Editing a nanobody against a streptococcal TetR-like protein

The starting design is a nanobody (VHH) that lies across a largely helical surface of a TetR-like C-terminal domain-containing protein from Streptococcus. Both the structures and the binding outcomes described here are computed, not measured.

Target: MKAQIGRASFYRYYSSLEDVLSQQSRHLMQEWGREFEANPQSTPDRVFQSLFQHFQEHKEFYSILYRYQLTQVIVDTIKEKIELTADLPNDVAYGKSFFAYAIFGWINEWISRGMTENPTQLNQLFQEQAGVILGTLQALYRQE

Starting nanobody: EVQLVESGGGLVQAGGSLRLSCVASGIRLSVFSVAWYRQPPGNERDWVATIDFDFPYYADSVKGRFTVSRDNAKNTLYLQMNSLEPEDTATYYCWDSPHDIWGQGTLVTVSS

Structure prediction before any mutation:
């Protein structure tokens, strides 16, 4: 009997690998969220610095996600953390999605460039640029 | 041990104001997403407002009248309700979504 099953097994293997990487990414993000919430020193203004620290601590894993083009799971997990659900009003869903992708875009670009800034430096840059973007959006709304 | 306790509900005339509080004990309120829901008599729970980090979102029916906020030092979520209408009559619940914890609710009754 010839091993024609090899091609089907090969595709199942790759799908299983992507599933494993995605589940590990969700686990790491959930573990980070749980640890952040358990720390008495955690405050809303420290969330992004802590998040960036998490990515740096797991640099090798997240570089693998980037290399395999699986970093979409990062933004999916951020959406879950901020409760972006299908039953939200459209404008609320768009706002939450915008924030999730802004955070993701910042992280993904940092990963792609080798994560050279430390988390404190990156957080300062992020807050400066996020403030400019949000201010611009608010100004656009007021023109109506 | 771990619980959310709402307070500040009561009877108020239409056009009036109330401030609801939700105090967490045994756990810190999530910074990611915490929300207010309400359940009108005989109906399902409806979403009212959410605060993700410090960014608020509101249902259309309450925009401009309600304000959600938090005080991290007091581990408390607030809902300031102004210009109340009879349709706002409901039991109000806070929900810490990432921890999946609901409060027991506080009744708000708005009379004509």
């Amino acid at each position: 009997m010839k091993a024609q099953i090899g091609r089907a097994s090969f595709y199942r293997y790759y799908s299983s690998l992507e599933d494993v990487l995605s589940q590990q990414s969700r686990h790491l993000m959930q573990e980070w969220g749980r640890e952040f919430e358990a720390n008495p020193q955690s405050t809303p203004d420290r969330v992004f610095q802590s998040l960036f620290q998490h990515f740096q601590e797991h640099k090798e894993f997240y570089s693998i996600l980037y290399r395999y083009q699986l970093t979409q799971v990062i933004v999916d997990t951020i959406k879950e953390k901020i409760e972006l659900t299908a039953d939200l009003p459209n404008d609320v869903a768009y706002g939450k999605s915008f924030f999730a992708y802004a955070i993701f875009g910042w992280i993904n670009e940092w990963i792609s460039r080798g994560m050279t800034e430390n988390p404190t430096q990156l957080n300062q840059l992020f807050q400066e640029q996020a403030g400019v973007i949000l201010g611009t959006l608010q100004a656009l709304y007021r023109q109506e | 041990e771990v619980q959310l306790v709402e307070s500040g509900g009561g009877l108020v005339q239409a056009g009036g104001s109330l401030r609801l509080s939700c105090v967490a004990s045994g756990i810190r309120l999530s910074v990611f997403s915490v929300a207010w829901y309400r359940q009108p008599p005989g109906n399902e729970r409806d979403w009212v407002a959410t605060i993700d980090f410090d960014f608020p979102y509101y249902a259309d029916s309450v925009k401009g009248r309600f304000t959600v906020s938090r005080d991290n030092a007091k581990n408390t979520l607030y809902l300031q309700m102004n210009s109340l209408e009879p349709e706002d009559t409901a039991t109000y619940y806070c929900w810490d979504s990432p921890h999946d914890i609901w409060g027991q609710g506080t009744l708000v009754t708005v009379s004509s």

Numbering runs sequentially along each chain, without an antibody scheme. The binder's CDR1 rests on the target around W32, F36, E37 and P44, its CDR2 lies against V47, F48, V92, K96 and F99, and its CDR3 reaches E83. Each step edits the reference, meaning the best design so far. Edited residues are the binder's, and the partners they touch are the target's.

1. L29, in CDR1, only grazes the target's E37. What does L29R do? It is predicted to weaken binding, and the complex has no reliable pose. An arginine might have paired with E37, but perhaps the leucine helps hold the loop in shape.

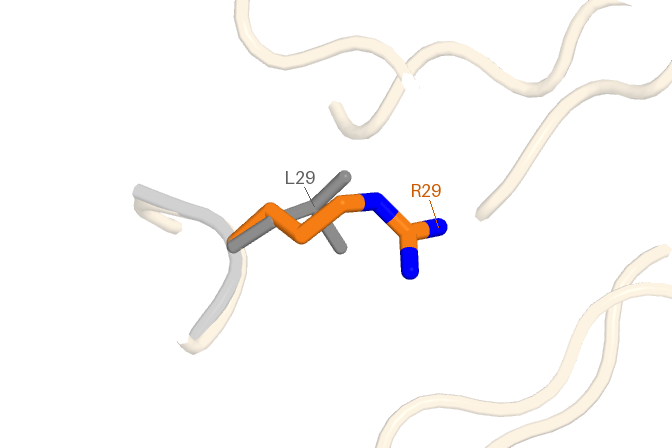
L29R, with no target residue near enough to draw; close-ups show old side chains in gray, new ones in orange and target residues in blue. Each close-up shows one of several predicted models, with close polar atoms joined by dashes; the text goes by what most predictions agree on, which may be fewer bonds.

2. Neighboring S30 also just brushes E37. How does S30G fare? It comes out ahead in the prediction and becomes the reference. The glycine still hardly meets E37, but the binder's F32 gains packing on F36 and a backbone hydrogen bond to E37, and its P98 reaches E37, while its Y57 loses G95. Glycine's flexibility may let CDR1 settle closer.

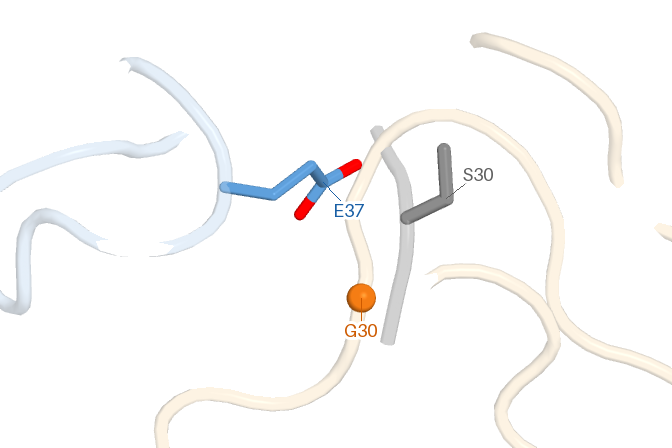
S30G beside the target's E37.

3. The binder's F32, in CDR1, lies against W32, G33, F36, E37 and K81, and its backbone hydrogen-bonds to E37. What follows from F32V? Binding is predicted to weaken. The valine touches only I82, probably because it is too short to span the ring's site, so the phenylalanine stays.

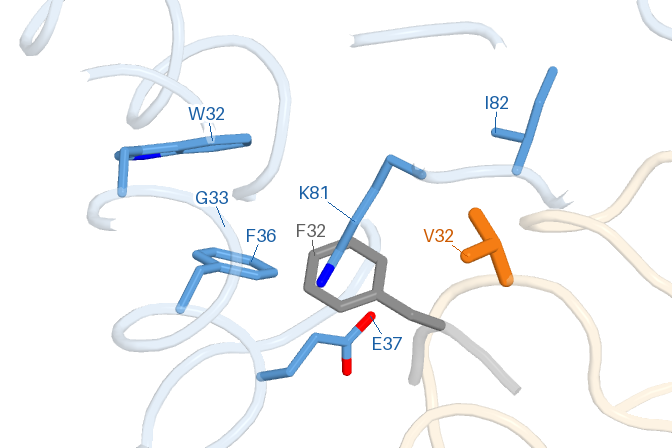
F32V among the target's W32, G33, F36, E37, K81 and I82.

4. In CDR2, F53 contacts V47, F48 and F99. What about F53V? The prediction is about level, and the reference stands. The valine keeps V47 and trades the aromatic partners for P44, which suggests that a ring is dispensable here.

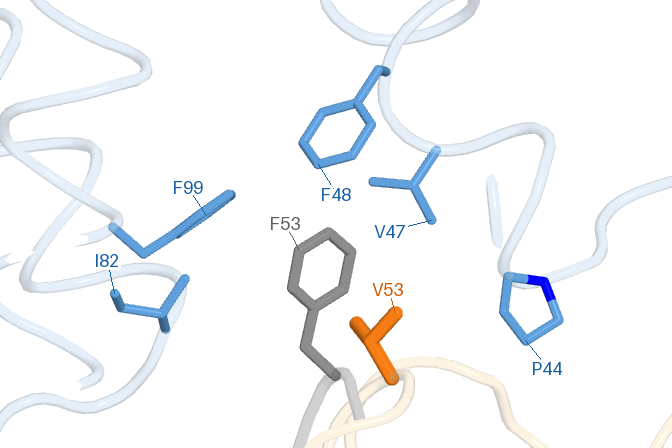
F53V with the target's P44, V47, F48, I82 and F99.

5. V31, in CDR1, sits on F36 and P44 with a backbone hydrogen bond to E37, while F55, in CDR2, covers G95, K96 and F99. How do V31D and F55A fare together? They come out far behind in the prediction, with no dependable pose. A charge against nonpolar residues and the loss of a ring could each be costly, and this step cannot separate them.

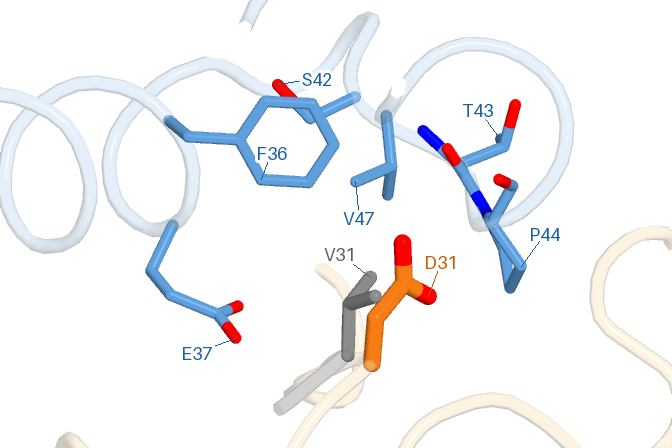
V31D, overlaid on the earlier pose, near the target's F36, E37, S42, T43, P44 and V47.

6. Y57, in CDR2, rests on L88 and V92. What is the effect of Y57D? The edit is predicted to weaken binding. The aspartate only skims L88 and P89, and a short, charged side chain is probably a poor cover for this nonpolar patch.

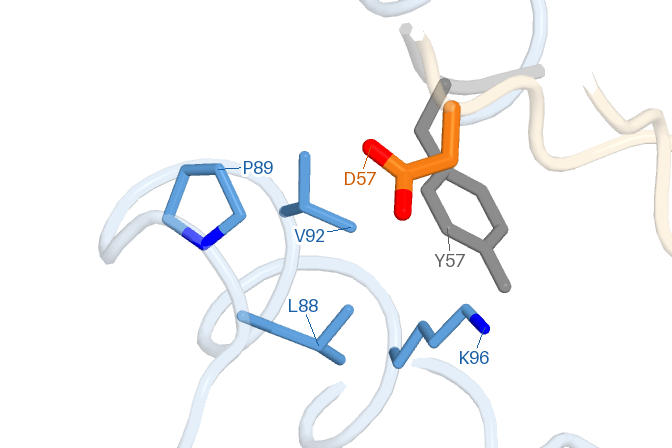
Y57D with the target's L88, P89, V92 and K96.

7. Y57S replaces the same tyrosine on L88 and V92, and H99R replaces a CDR3 histidine that hydrogen-bonds to the backbone of E37. Where does this pair land? It falls behind in the prediction. The arginine keeps the hydrogen bond and adds a salt bridge to E37, but the serine makes no lasting contact. Lost tyrosine packing plausibly outweighs the bridge, though neither edit is tested alone.

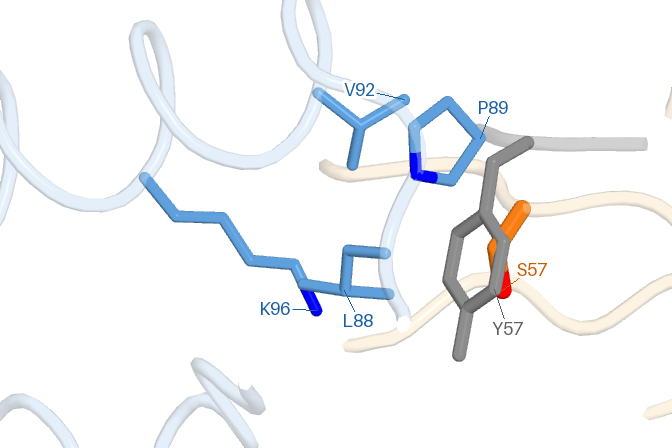
Y57S with the target's L88, P89, V92 and K96.

8. F32H puts a different ring against W32, G33, F36, E37 and K81. How does it compare? Predicted binding weakens sharply, and no trustworthy pose emerges. Histidine is smaller and more polar than phenylalanine, so the site seems to need nonpolar bulk as well as a flat shape.

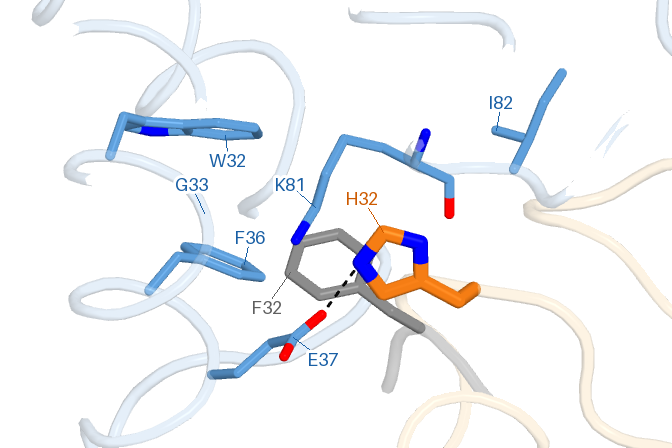
F32H among the target's W32, G33, F36, E37, K81 and I82.

9. F55 lies on G95, K96 and F99, and Y57 on L88 and V92. What do F55Y and Y57K do together? The variant comes out far behind in the prediction, its placement uncertain. The lysine removes a ring and may bring positive charge near the target's K96, but the new hydroxyl at 55 could share the blame.

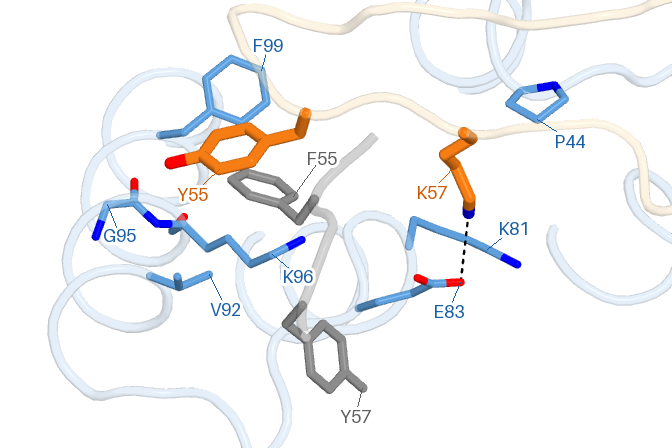
F55Y and Y57K with the target's P44, K81, E83, V92, G95, K96 and F99.

10. Y57I offers L88 and V92 an aliphatic partner in place of tyrosine. What happens? It is predicted to weaken binding greatly, and the model finds no convincing pose. Hydrophobicity alone appears insufficient. Taken with the other replacements, this points to the tyrosine's reach and flat ring.

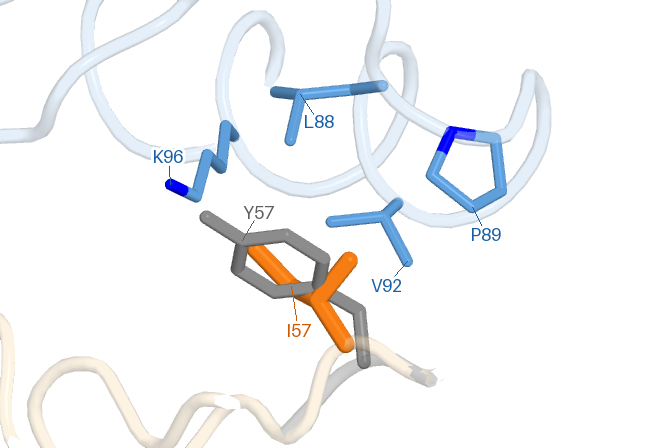
Y57I, overlaid on the earlier pose, near the target's L88, P89, V92 and K96.

11. D52, in CDR2, forms a salt bridge with K96 and sits close to the like-charged E83. How does D52E perform? It lands far behind in the prediction, without a reliable pose. The charge is unchanged, so the extra length probably upsets the bridge or the loop's shape.

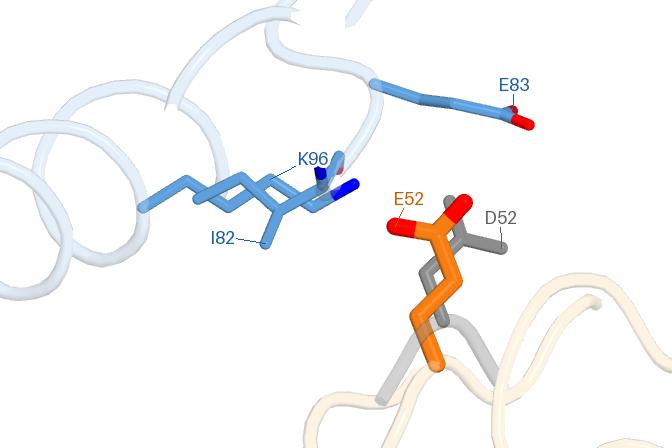
D52E, overlaid on the earlier pose, near the target's I82, E83 and K96.

12. D52K reverses the charge that pairs with K96 and lies near E83. What is the result? Binding is predicted to be much weaker, and the pose is again unsettled. Any attraction to E83 apparently cannot repay replacing the bridge with a longer side chain that repels K96.

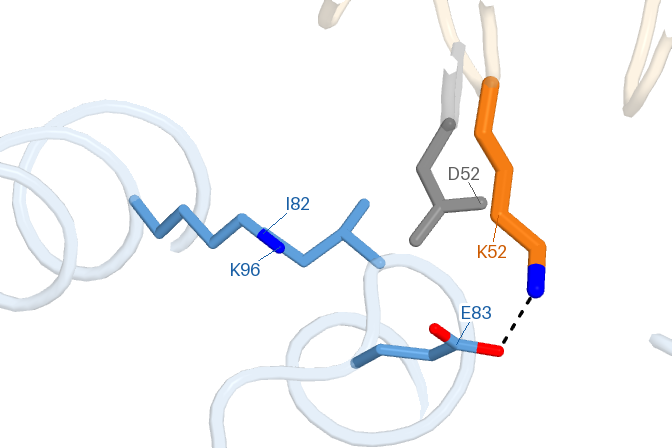
D52K with the target's I82, E83 and K96.

13. D54, in CDR2, makes only glancing contact with P44. What does D54I bring? It is predicted to strengthen binding greatly and becomes the reference. The isoleucine packs against F99, while the binder's F32 gains V47 and gives up its packing on E37. The likely benefit is that a nonpolar side chain replaces a poorly used charge beside a hydrophobic surface.

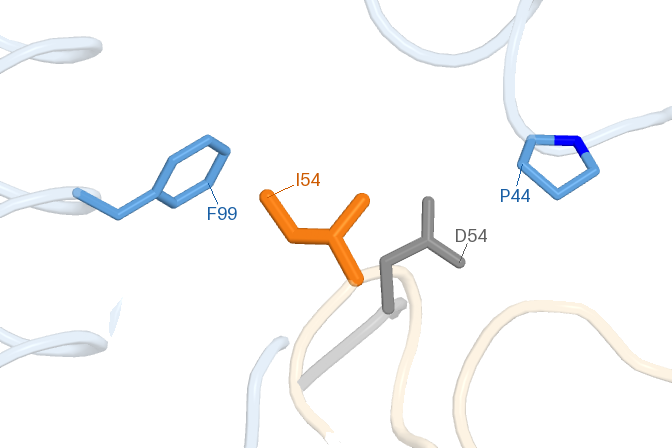
D54I with the target's P44 and F99.

14. F53 now touches P44, V47, F48 and F99, while S97, in CDR3, has no persistent partner. How do F53E and S97K fare together? They come out ahead in the prediction, and both are carried forward. The lysine forms a salt bridge with E83, and the glutamate retains only V47. Elsewhere, the binder's R28 gains a salt bridge with E37 and hydrogen bonds to the E37 and S42 backbones, its D52 no longer crowds E83, and its F55 loses F99. Better charge pairing may explain the gain, but neither edit can be credited alone.

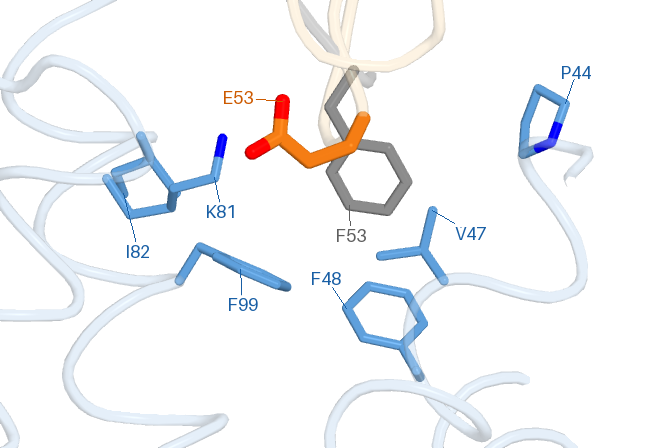
F53E with the target's P44, V47, F48, K81, I82 and F99.

15. In this reference, D52 still bridges to K96 but is clear of E83. What does D52K do in this setting? It comes out far behind in the prediction, with no credible pose. As before, the short acid facing K96 seems hard to replace.

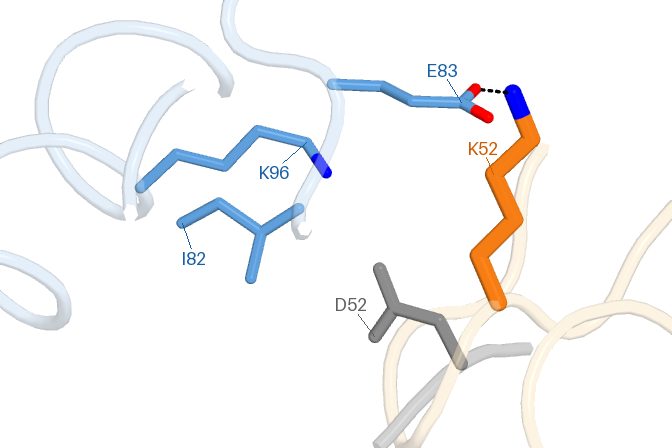
D52K near the target's I82, E83 and K96.

16. The binder's F32 contacts W32, G33, F36, E37, V47 and K81, and its F55 lies on V92, G95 and K96. What comes of F32L with F55Y? The pair is predicted to weaken binding and is not kept. The leucine preserves most contacts, including the backbone hydrogen bond to E37, but loses K81. The tyrosine trades packing for hydrogen bonds to the V92 and K96 backbones. Elsewhere, the binder's W47 gains P89, its V31 loses T43 and its R70 loses P44. Reduced packing is a plausible cause, and either edit could be responsible.

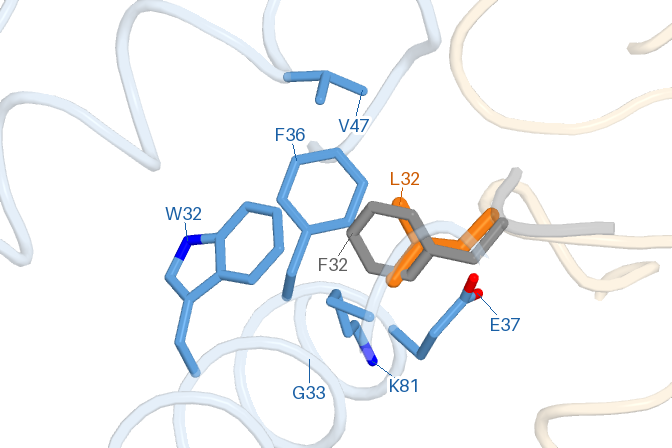
F32L among the target's W32, G33, F36, E37, V47 and K81.

The best design overall comes from step 14 and carries S30G, F53E, D54I and S97K. It comes out far ahead of the start in the prediction, and its interface is modeled with confidence.

Final nanobody: EVQLVESGGGLVQAGGSLRLSCVASGIRLGVFSVAWYRQPPGNERDWVATIDEIFPYYADSVKGRFTVSRDNAKNTLYLQMNSLEPEDTATYYCWDKPHDIWGQGTLVTVSS

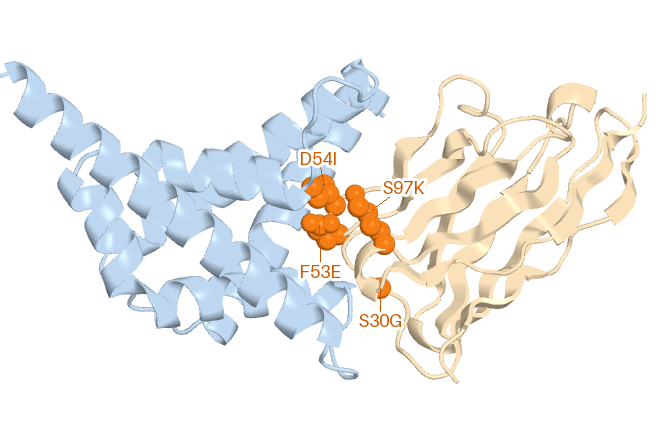
The final complex, with the target in pale blue, the binder in pale orange and side chains that differ from the start as orange spheres.

For this target, the predictions favor nonpolar packing supported by well-placed charges. In CDR1, they favor phenylalanine at 32 against the target's W32 and F36, with flexible glycine at 30. In CDR2, they favor isoleucine at 54 against I82 and F99, tyrosine at 57 over L88 and V92, and the short aspartate at 52 facing K96. The binder's V31 and F55 also carry packing and look worth keeping, though they were edited only alongside other positions. Position 53 appears tolerant, and its glutamate is favored jointly with a lysine at 97 that reaches E83. The binder's R28 and K63 add salt bridges to E37 and D91, but were never varied.

The predictions argue against smaller or more polar side chains at 32, losing the ring at 57, lengthening or reversing the charge at 52, and arginine at 29. They also disfavor the variants in which new polar contacts come with a loss of aromatic packing at 32, 55 or 57.